Designing a Minibinder for a Ribbon-Helix-Helix Antitoxin

How does a small protein grip a surface where oily aromatic rings lie beside acidic loops? Covering a ring is generally favorable, while covering a charge or a backbone polar group is costly unless something replaces the displaced water. That is the problem posed by our target, a ribbon-helix-helix domain antitoxin from a Paenibacillaceae toxin-antitoxin system.

Target sequence: MSEKRVRKPVATAAQPDLNKRTKKEWIESASPVFNVERFEMAGALFDCQDGDELSQKEVKQKLDAYLHPDKKKEEEQTNVDSTS

Starting minibinder, 76 residues: SAYLIRELARMEREVEYYADEYPSAMALLNLIRRGHANPGGVPSERGLSLAEIVRFLREIVDLIREEYAAKRAAAQ

Here is the predicted structure of the unmutated complex.
């Protein structure tokens, strides 16, 4: 019973990259899937159009890069960490 | 184009106001600052125009505004 799980879209998990949803669907799922705010997910996907579809893996990669762009910030810190 | 640069500056100030209270908005502030300081430096995997990028950033700012208003109301 664990997998049935599942009935939801998980039925498309035959290839994780094929389990795509639109940008709007991912923003709506930000809290239950990634435990982030909707504005954080929308920011992570800012360069996507509303109808663009992304897999969960792509979304996770964009979200991590958006929230931790260089993981410690580093350089482009032309004024990110040094002056402000 | 001058209009779009002005829009980026407005969004930057607005997000700075929110990021002062909610550090999680800092990622968005950094994204806007890249676009304001160097419009060609904003990431664009899809070849989006500057106008499209500004529109998307505006939508995100609107979501932040909603969240911050709710948190302020709860804090009172």
């Amino acid at each position: 019973m664990s997998e049935k799980r599942v009935r939801k879209p998980v039925a498309t998990a035959a290839q994780p990259d094929l389990n795509k949803r639109t940008k709007k669907e991912w923003i709506e799922s930000a809290s239950p899937v990634f435990n982030v705010e909707r504005f954080e997910m929308a920011g992570a996907l800012f360069d996507c159009q509303d109808g663009d579809e992304l897999s969960q893996k792509e979304v996770k990669q964009k979200l991590d890069a958006y929230l931790h762009p260089d993981k410690k910030k580093e350089e482009e810190q032309t004024n990110v960490d040094s002056t402000s | 184009s001058a209009y779009l640069i002005r829009e980026l500056a407005r969004m930057e100030r607005e997000v700075e106001y929110y990021a002062d209270e909610y550090p999680s908005a800092m990622a968005l502030l950094n994204l806007i600052r890249r676009g304001h300081a160097n419009p060609g430096g904003v990431p664009s995997e899809r070849g989006l125009s500057l106008a499209e990028i500004v529109r998307f950033l505006r939508e995100i700012v609107d979501l932040i505004r909603e969240e911050y208003a709710a948190k302020r109301a709860a804090a009172q």

All structures and binding outcomes here are computed predictions, not measurements. Each round compares a variant with the parent sequence, the best design so far, and its substitutions are carried forward only if it ranks higher.

1. Q: Is A27M+L28W an upgrade over the parent sequence? A: No, it is a predicted downgrade. In the binder's second helix, Ala27 rests against target Tyr66 and the backbone of binder Leu28 hydrogen-bonds to that tyrosine. The variant has no reliable bound arrangement. Added bulk may crowd this spot, but neither substitution can be blamed alone.

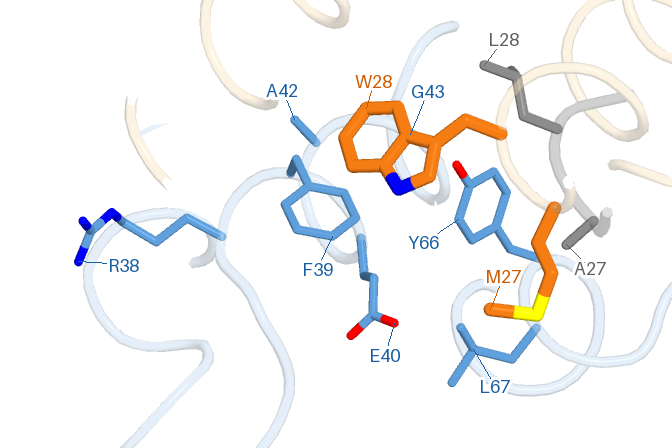
A27M+L28W near target Phe39, Tyr66 and Leu67, with old side chains gray, new ones orange and target residues blue. Each close-up shows one of several predicted models, with close polar atoms joined by dashes; the description keeps to bonds found in a majority of the models.

2. Q: Is S24Y+P43L harmful or helpful? A: Harmful, the prediction suggests. Binder Ser24, in the second helix, only grazes target Phe39 and Glu40, while the binder's loop residue Pro43 brushes target Phe46 and Asp47. The variant cannot be placed with confidence, perhaps because tyrosine needs more room or the loop loses proline's stiffness.

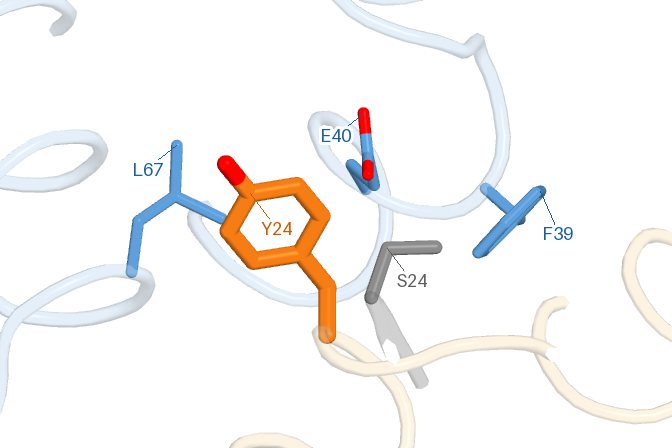
S24Y beside target Phe39, Glu40 and Leu67.

3. Q: Can A27V+E52D be regarded as beneficial for engaging the target? A: No, it is predicted to be inconsequential. Binder Val27 reaches target Leu67 as well as Tyr66. In the binder's third helix, the shorter Asp52 gives up a faint contact with target Gln49. These changes may be minor, or may cancel.

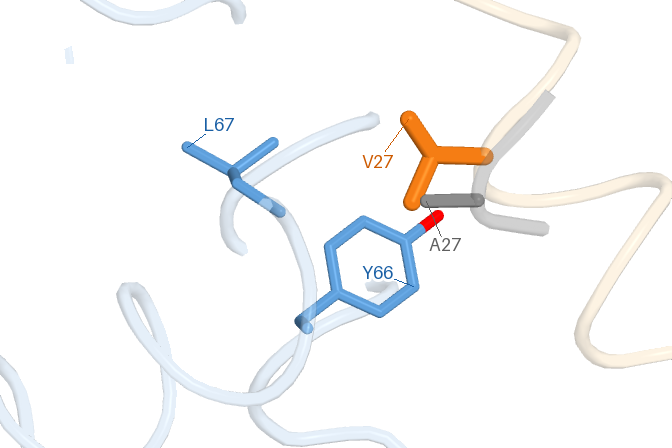
A27V beside target Tyr66 and Leu67.

4. Q: Help me check this one: is the A25G+A27Y version a better binder than the parent sequence? A: No, they are on par in the prediction. Binder Tyr27 lies against target Tyr66, Leu67 and Pro69 and hydrogen-bonds to the Leu67 backbone, while binder Leu57 gains contact with target Phe46. However, target Phe39 loses binder Ile60 and its light touch with position 25. New contacts need not mean a net gain.

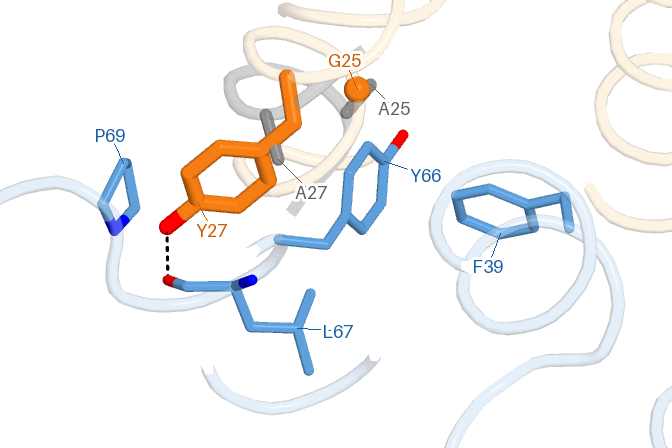
A25G+A27Y with target Phe39, Tyr66, Leu67 and Pro69.

5. Q: True or false: L28Y+E45W strengthens binding. A: False; predicted binding gets weaker. The binder's loop residue Glu45 forms a salt bridge with target Lys62 and a backbone hydrogen bond to target Asp47, despite that residue's like charge. Tryptophan cannot make the bridge, and binder Tyr28 might disturb the bond to target Tyr66. No dependable complex emerges to distinguish these explanations.

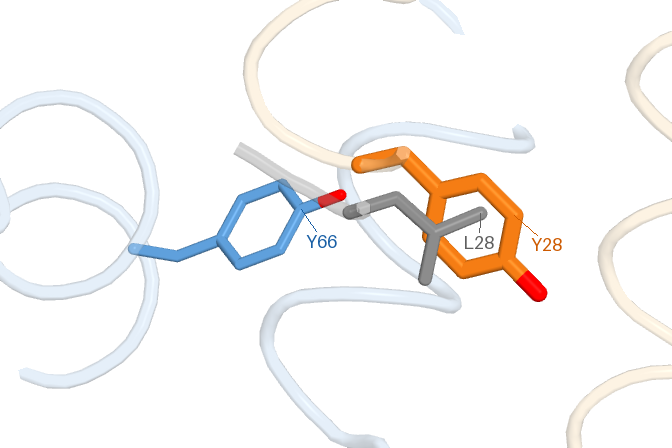
L28Y beside target Tyr66.

6. Q: Is binding diminished in the I64K variant? A: Yes, predicted binding is diminished. Binder Ile64, in the third helix, sits against target Phe39, and with lysine there the binder finds no convincing placement. This lone substitution suggests that a charge is poorly tolerated where a nonpolar side chain covers the ring.

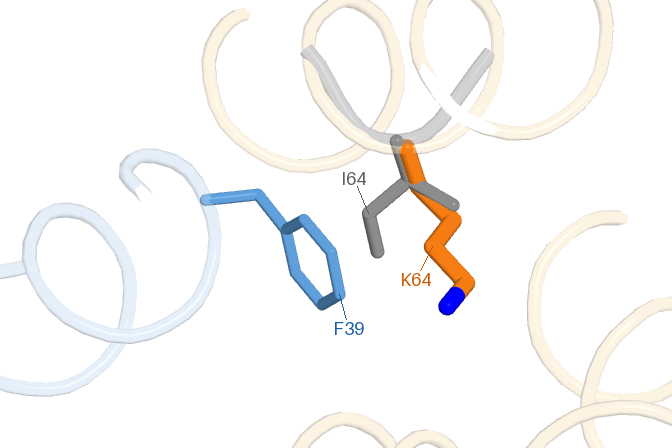
I64K overlaid on the parent's pose, beside target Phe39.

7. Q: Is A27P+I64L an upgrade for binding? A: Yes, a predicted upgrade, and it becomes the parent sequence. Binder Pro27 touches target Leu67 as well as Tyr66, and binder Leu64 keeps nonpolar cover on target Phe39. Valine reaches the same pair in round 3 without a net gain, so proline's rigidity or leucine's shape may matter, though we cannot separate them.

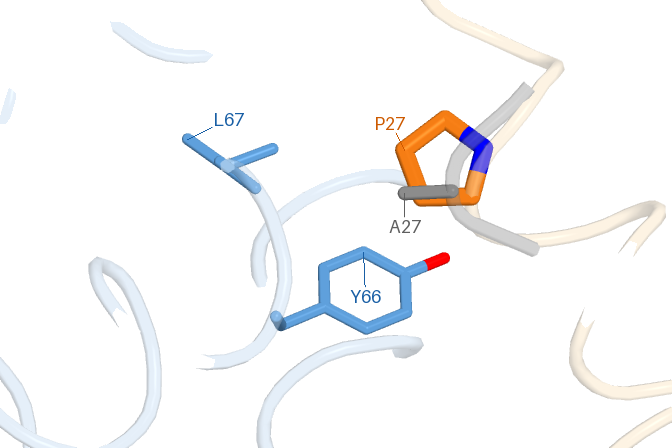
A27P beside target Tyr66 and Leu67.

8. Q: Is A25P harmful or helpful? A: Neither, the prediction suggests. In the binder's second helix, Pro25 settles against target Phe39, which alanine hardly reaches. Binder Tyr22 loses its contact with the same ring, so one contact may simply replace another.

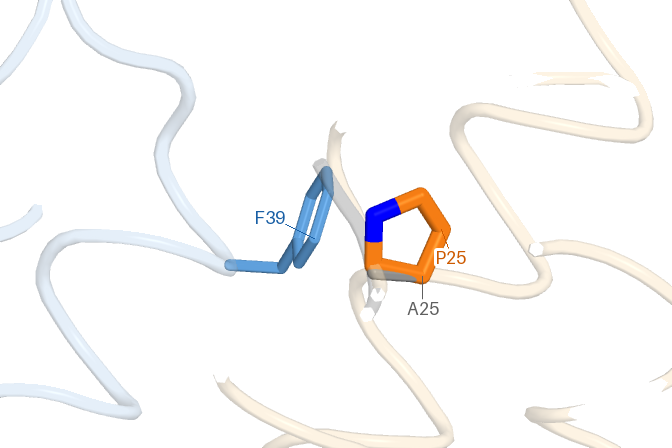
A25P beside target Phe39.

9. Q: Can S24N+R55E be regarded as beneficial? A: No, it is computed to be inconsequential. Binder Asn24 makes firmer contact with target Glu40, while the charge reversal in the third helix removes the salt bridge from binder Arg55 to target Asp50. That bridge may be worth little, as is common when water competes for both partners.

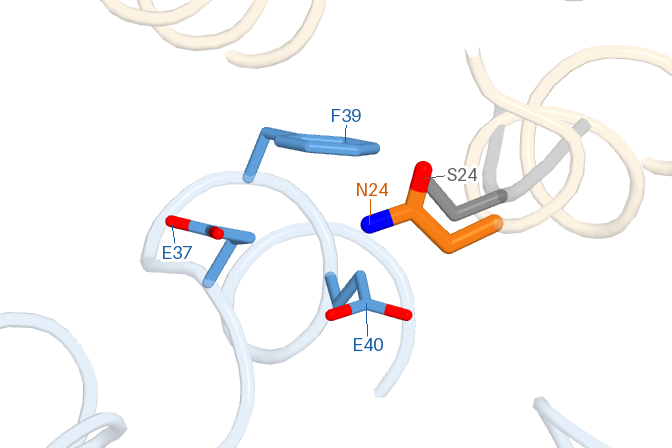
S24N near target Glu37, Phe39 and Glu40.

10. Q: Would you judge the A25F+L28M version a better binder than the parent sequence? A: No, it is predicted to be poorer. Binder Phe25 meets target Phe39, and binder Met28 keeps the backbone bond to target Tyr66. Binder Tyr22 and Ile60 both leave target Phe39, and one salt bridge is exchanged for another. The new ring may displace better packing, although losing binder Leu28 could also be responsible.

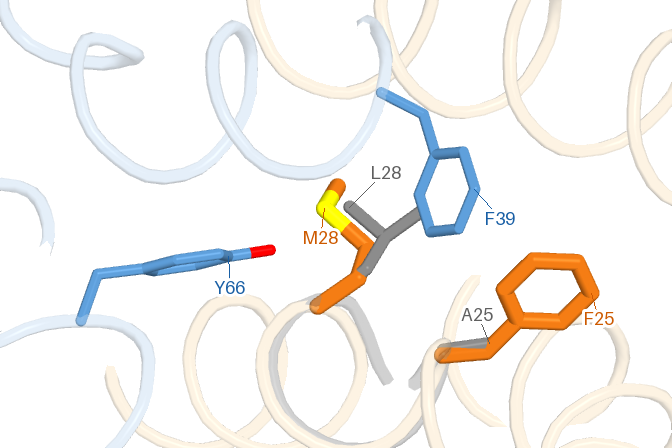
A25F+L28M with target Phe39 and Tyr66.

11. Q: True or false: L48Y strengthens binding. A: False; modelled binding is essentially unchanged. In the binder's loop, Tyr48 keeps leucine's contacts with target Asp47 and Gln49 and adds a hydrogen bond to the Asp47 backbone. Contacts lost by binder Tyr22 and Phe56 may offset it.

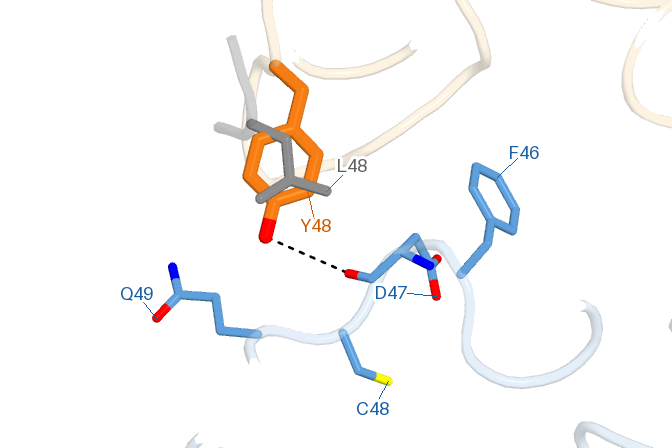
L48Y with target Phe46, Asp47, Cys48 and Gln49.

12. Q: Is binding diminished in the A9E+R55N variant? A: No, it is predicted to be undiminished. Position 9, in the binder's first helix, has no stable target contact with either side chain. Binder Asn55 gives up the salt bridge to target Asp50, again suggesting that this bridge is dispensable.

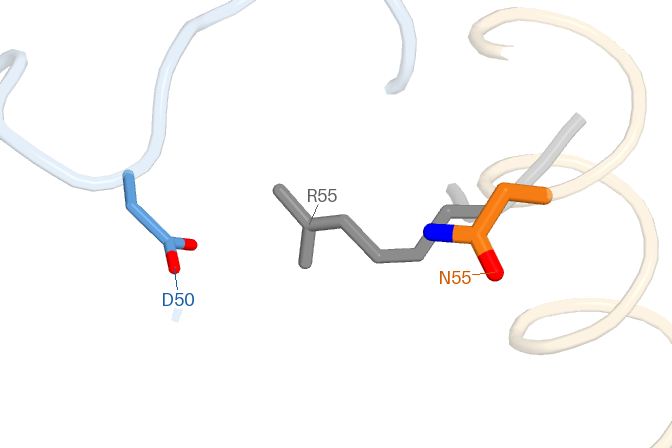
R55N near target Asp50.

13. Q: Is F56N an upgrade over the parent sequence? A: Yes, it is a predicted upgrade and is carried forward. In the binder's third helix, Phe56 leans on target Gln49, whereas asparagine hydrogen-bonds to the backbone of target Phe46 and Cys48. Binder Ile53 also gains contact with target Asp47. An amide can both donate and accept hydrogen bonds, so it probably satisfies this loop's backbone as a phenyl ring cannot.

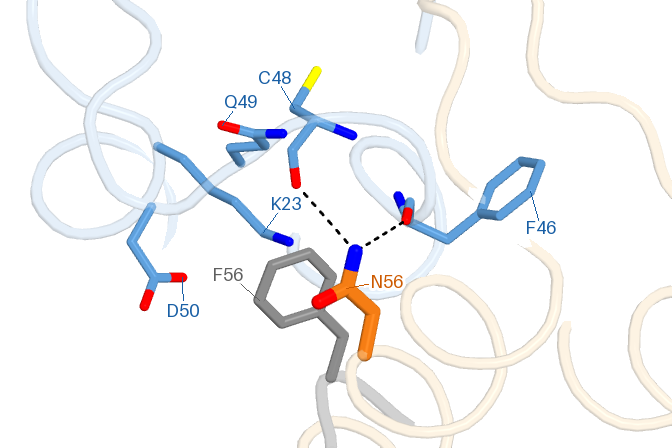
F56N with target Phe46, Cys48 and Gln49.

14. Q: Is S24K harmful or helpful? A: Neither, by the prediction. Binder Lys24 lies along target Glu40 and forms a salt bridge with target Glu37, but binder Lys71 loses its own bridge to that glutamate. The acid seems merely to change partners.

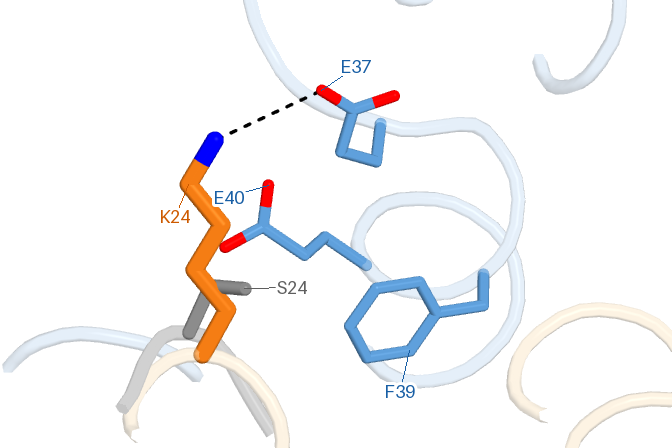
S24K near target Glu37, Phe39 and Glu40.

15. Q: Can Y22M+I60A be regarded as beneficial for engaging the target? A: Yes, it is predicted to be beneficial, and both substitutions join the parent sequence. The binder's loop residue Tyr22 has no lasting target contact by now, while flexible methionine reaches target Phe39. In the third helix, binder Ile60 touches target Phe39, Ala42, Gly43 and Phe46; alanine touches only Ala42, and binder Asn56 now nestles against target Phe46. A smaller side chain may let the helices seat better, but the credit belongs to the pair.

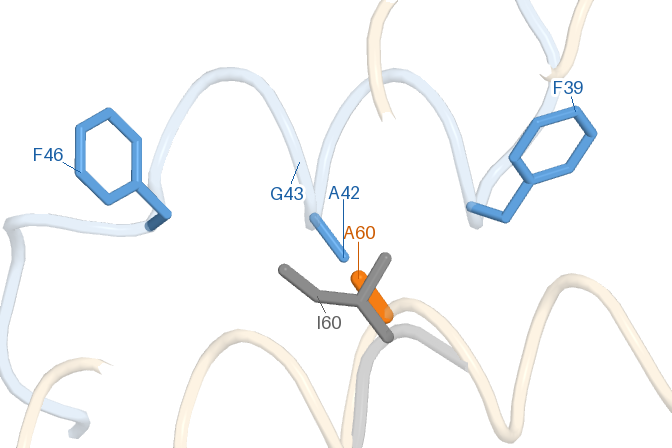
I60A with target Phe39, Ala42, Gly43 and Phe46.

16. Q: Check another with me: is the G35I+K71R version a better binder? A: Yes, it is the better binder as modelled, and becomes the parent sequence. In the binder's second helix, Ile35 reaches target Phe46 where glycine offers no side chain. In the third, binder Arg71 preserves lysine's salt bridge to target Glu37, and elsewhere binder Leu48 gains contact with target Cys48. Extra cover on the aromatic ring is a plausible cause, though arginine may contribute.

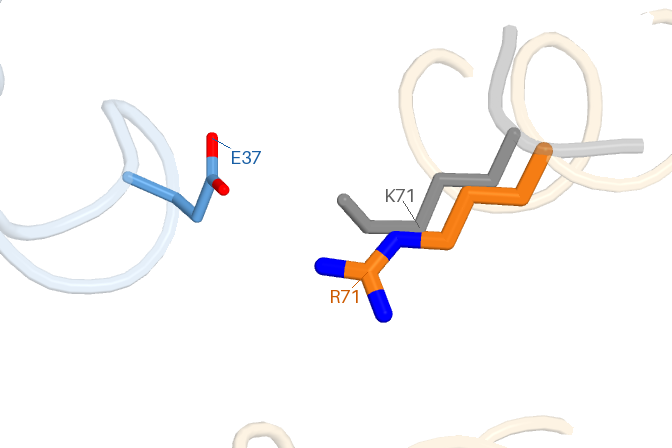
K71R beside target Glu37.

17. Q: True or false: L31N+E67A strengthens binding. A: False; computed binding gets weaker. In the binder's second helix, Leu31 spans target Phe46 and Tyr66, but asparagine reaches only Phe46. In the third, binder Ala67 keeps contact with target Phe39 while shedding both the contact and the likely repulsion with target Glu37. A polar group between two rings looks unfavorable, but either substitution could be at fault.

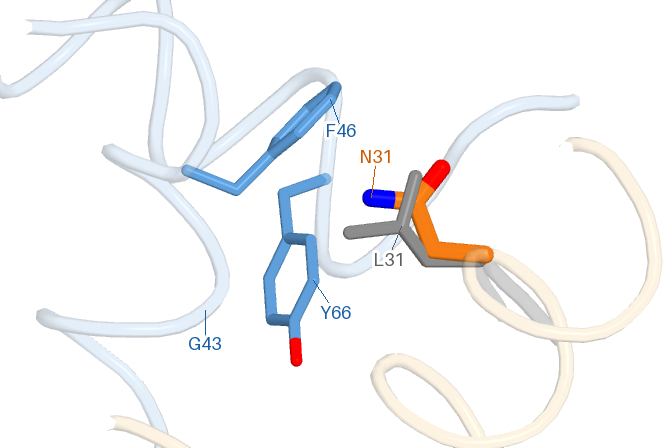
L31N with target Gly43, Phe46 and Tyr66.

18. Q: Is binding diminished in the L31N+A69E variant? A: Yes, it is expected to be diminished. Binder Asn31 again loses target Tyr66, while position 69, in the binder's third helix, makes no stable target contact before or after. With two poorer variants sharing L31N, the loss of leucine's nonpolar bridge is the likeliest explanation.

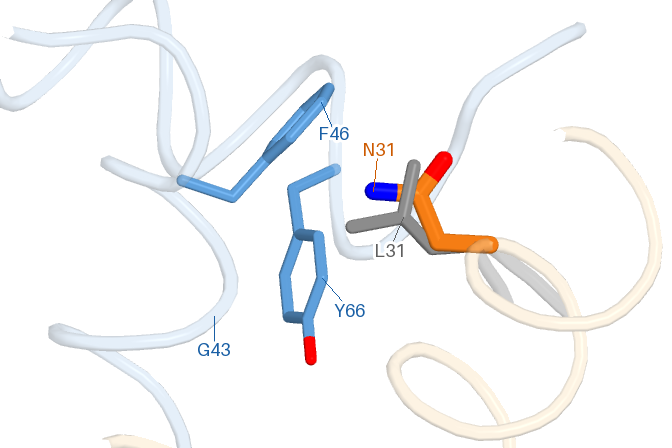
L31N near target Gly43, Phe46 and Tyr66.

19. Q: Is S24P+A60W an upgrade for binding? A: No, it is a large predicted downgrade. Binder Pro24 presses on target Phe39 and Glu40. Binder Trp60 contacts target Ala42, Gly43, Leu45 and Phe46 and hydrogen-bonds to the Ala42 backbone. Yet binder Met22 loses target Phe39, and binder Ile35 loses target Phe46. The bulky indole may wedge the surfaces apart, and proline may also distort the second helix.

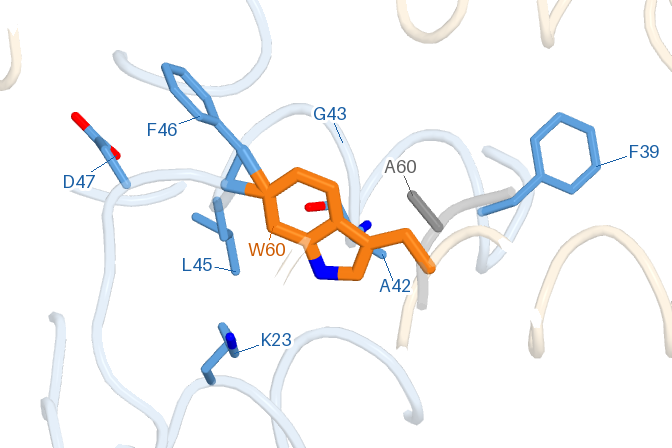
A60W with target Phe39, Ala42, Gly43, Leu45 and Phe46.

The best design overall comes from round 16. It carries Y22M+A27P+G35I+F56N+I60A+I64L+K71R and ranks far above the start in predicted binding.

Final sequence: SAYLIRELARMEREVEYYADEMPSAMPLLNLIRRIHANPGGVPSERGLSLAEIVRNLREAVDLLREEYAARRAAAQ

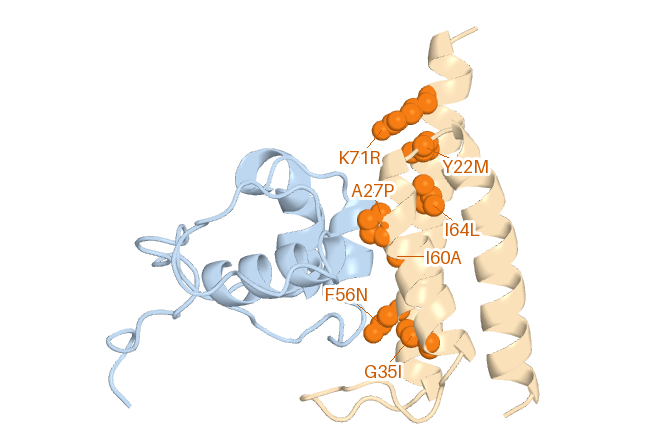
The whole final complex, target pale blue and binder pale orange, with side chains that differ from the start as orange spheres.

So what does this target want from a binder? The predictions favor nonpolar cover for its aromatic rings: binder Met22, Leu63 and Leu64 on target Phe39, binder Leu31, Ile35 and Ile53 on target Phe46, and binder Pro27 and Leu31 on target Tyr66. They favor a small residue at binder position 60, facing target Ala42, although that evidence comes from paired substitutions.

Among polar contacts, the clearest preference is for binder Asn56, bonding to the backbone of target Phe46 and Cys48. Binder Arg46, Glu66 and Arg71 pair with target Asp52, Arg38 and Glu37 respectively, though gaining or losing a salt bridge at binder positions 24 and 55 seems to matter little.

The predictions argue against lysine at binder position 64, asparagine at 31 and probably great bulk at 60. They also counsel keeping binder Leu28, whose backbone bonds to target Tyr66: every variant replacing it fares worse, though each carries a second substitution. Above all, they disfavor new contacts won at the expense of the packing around the target's rings.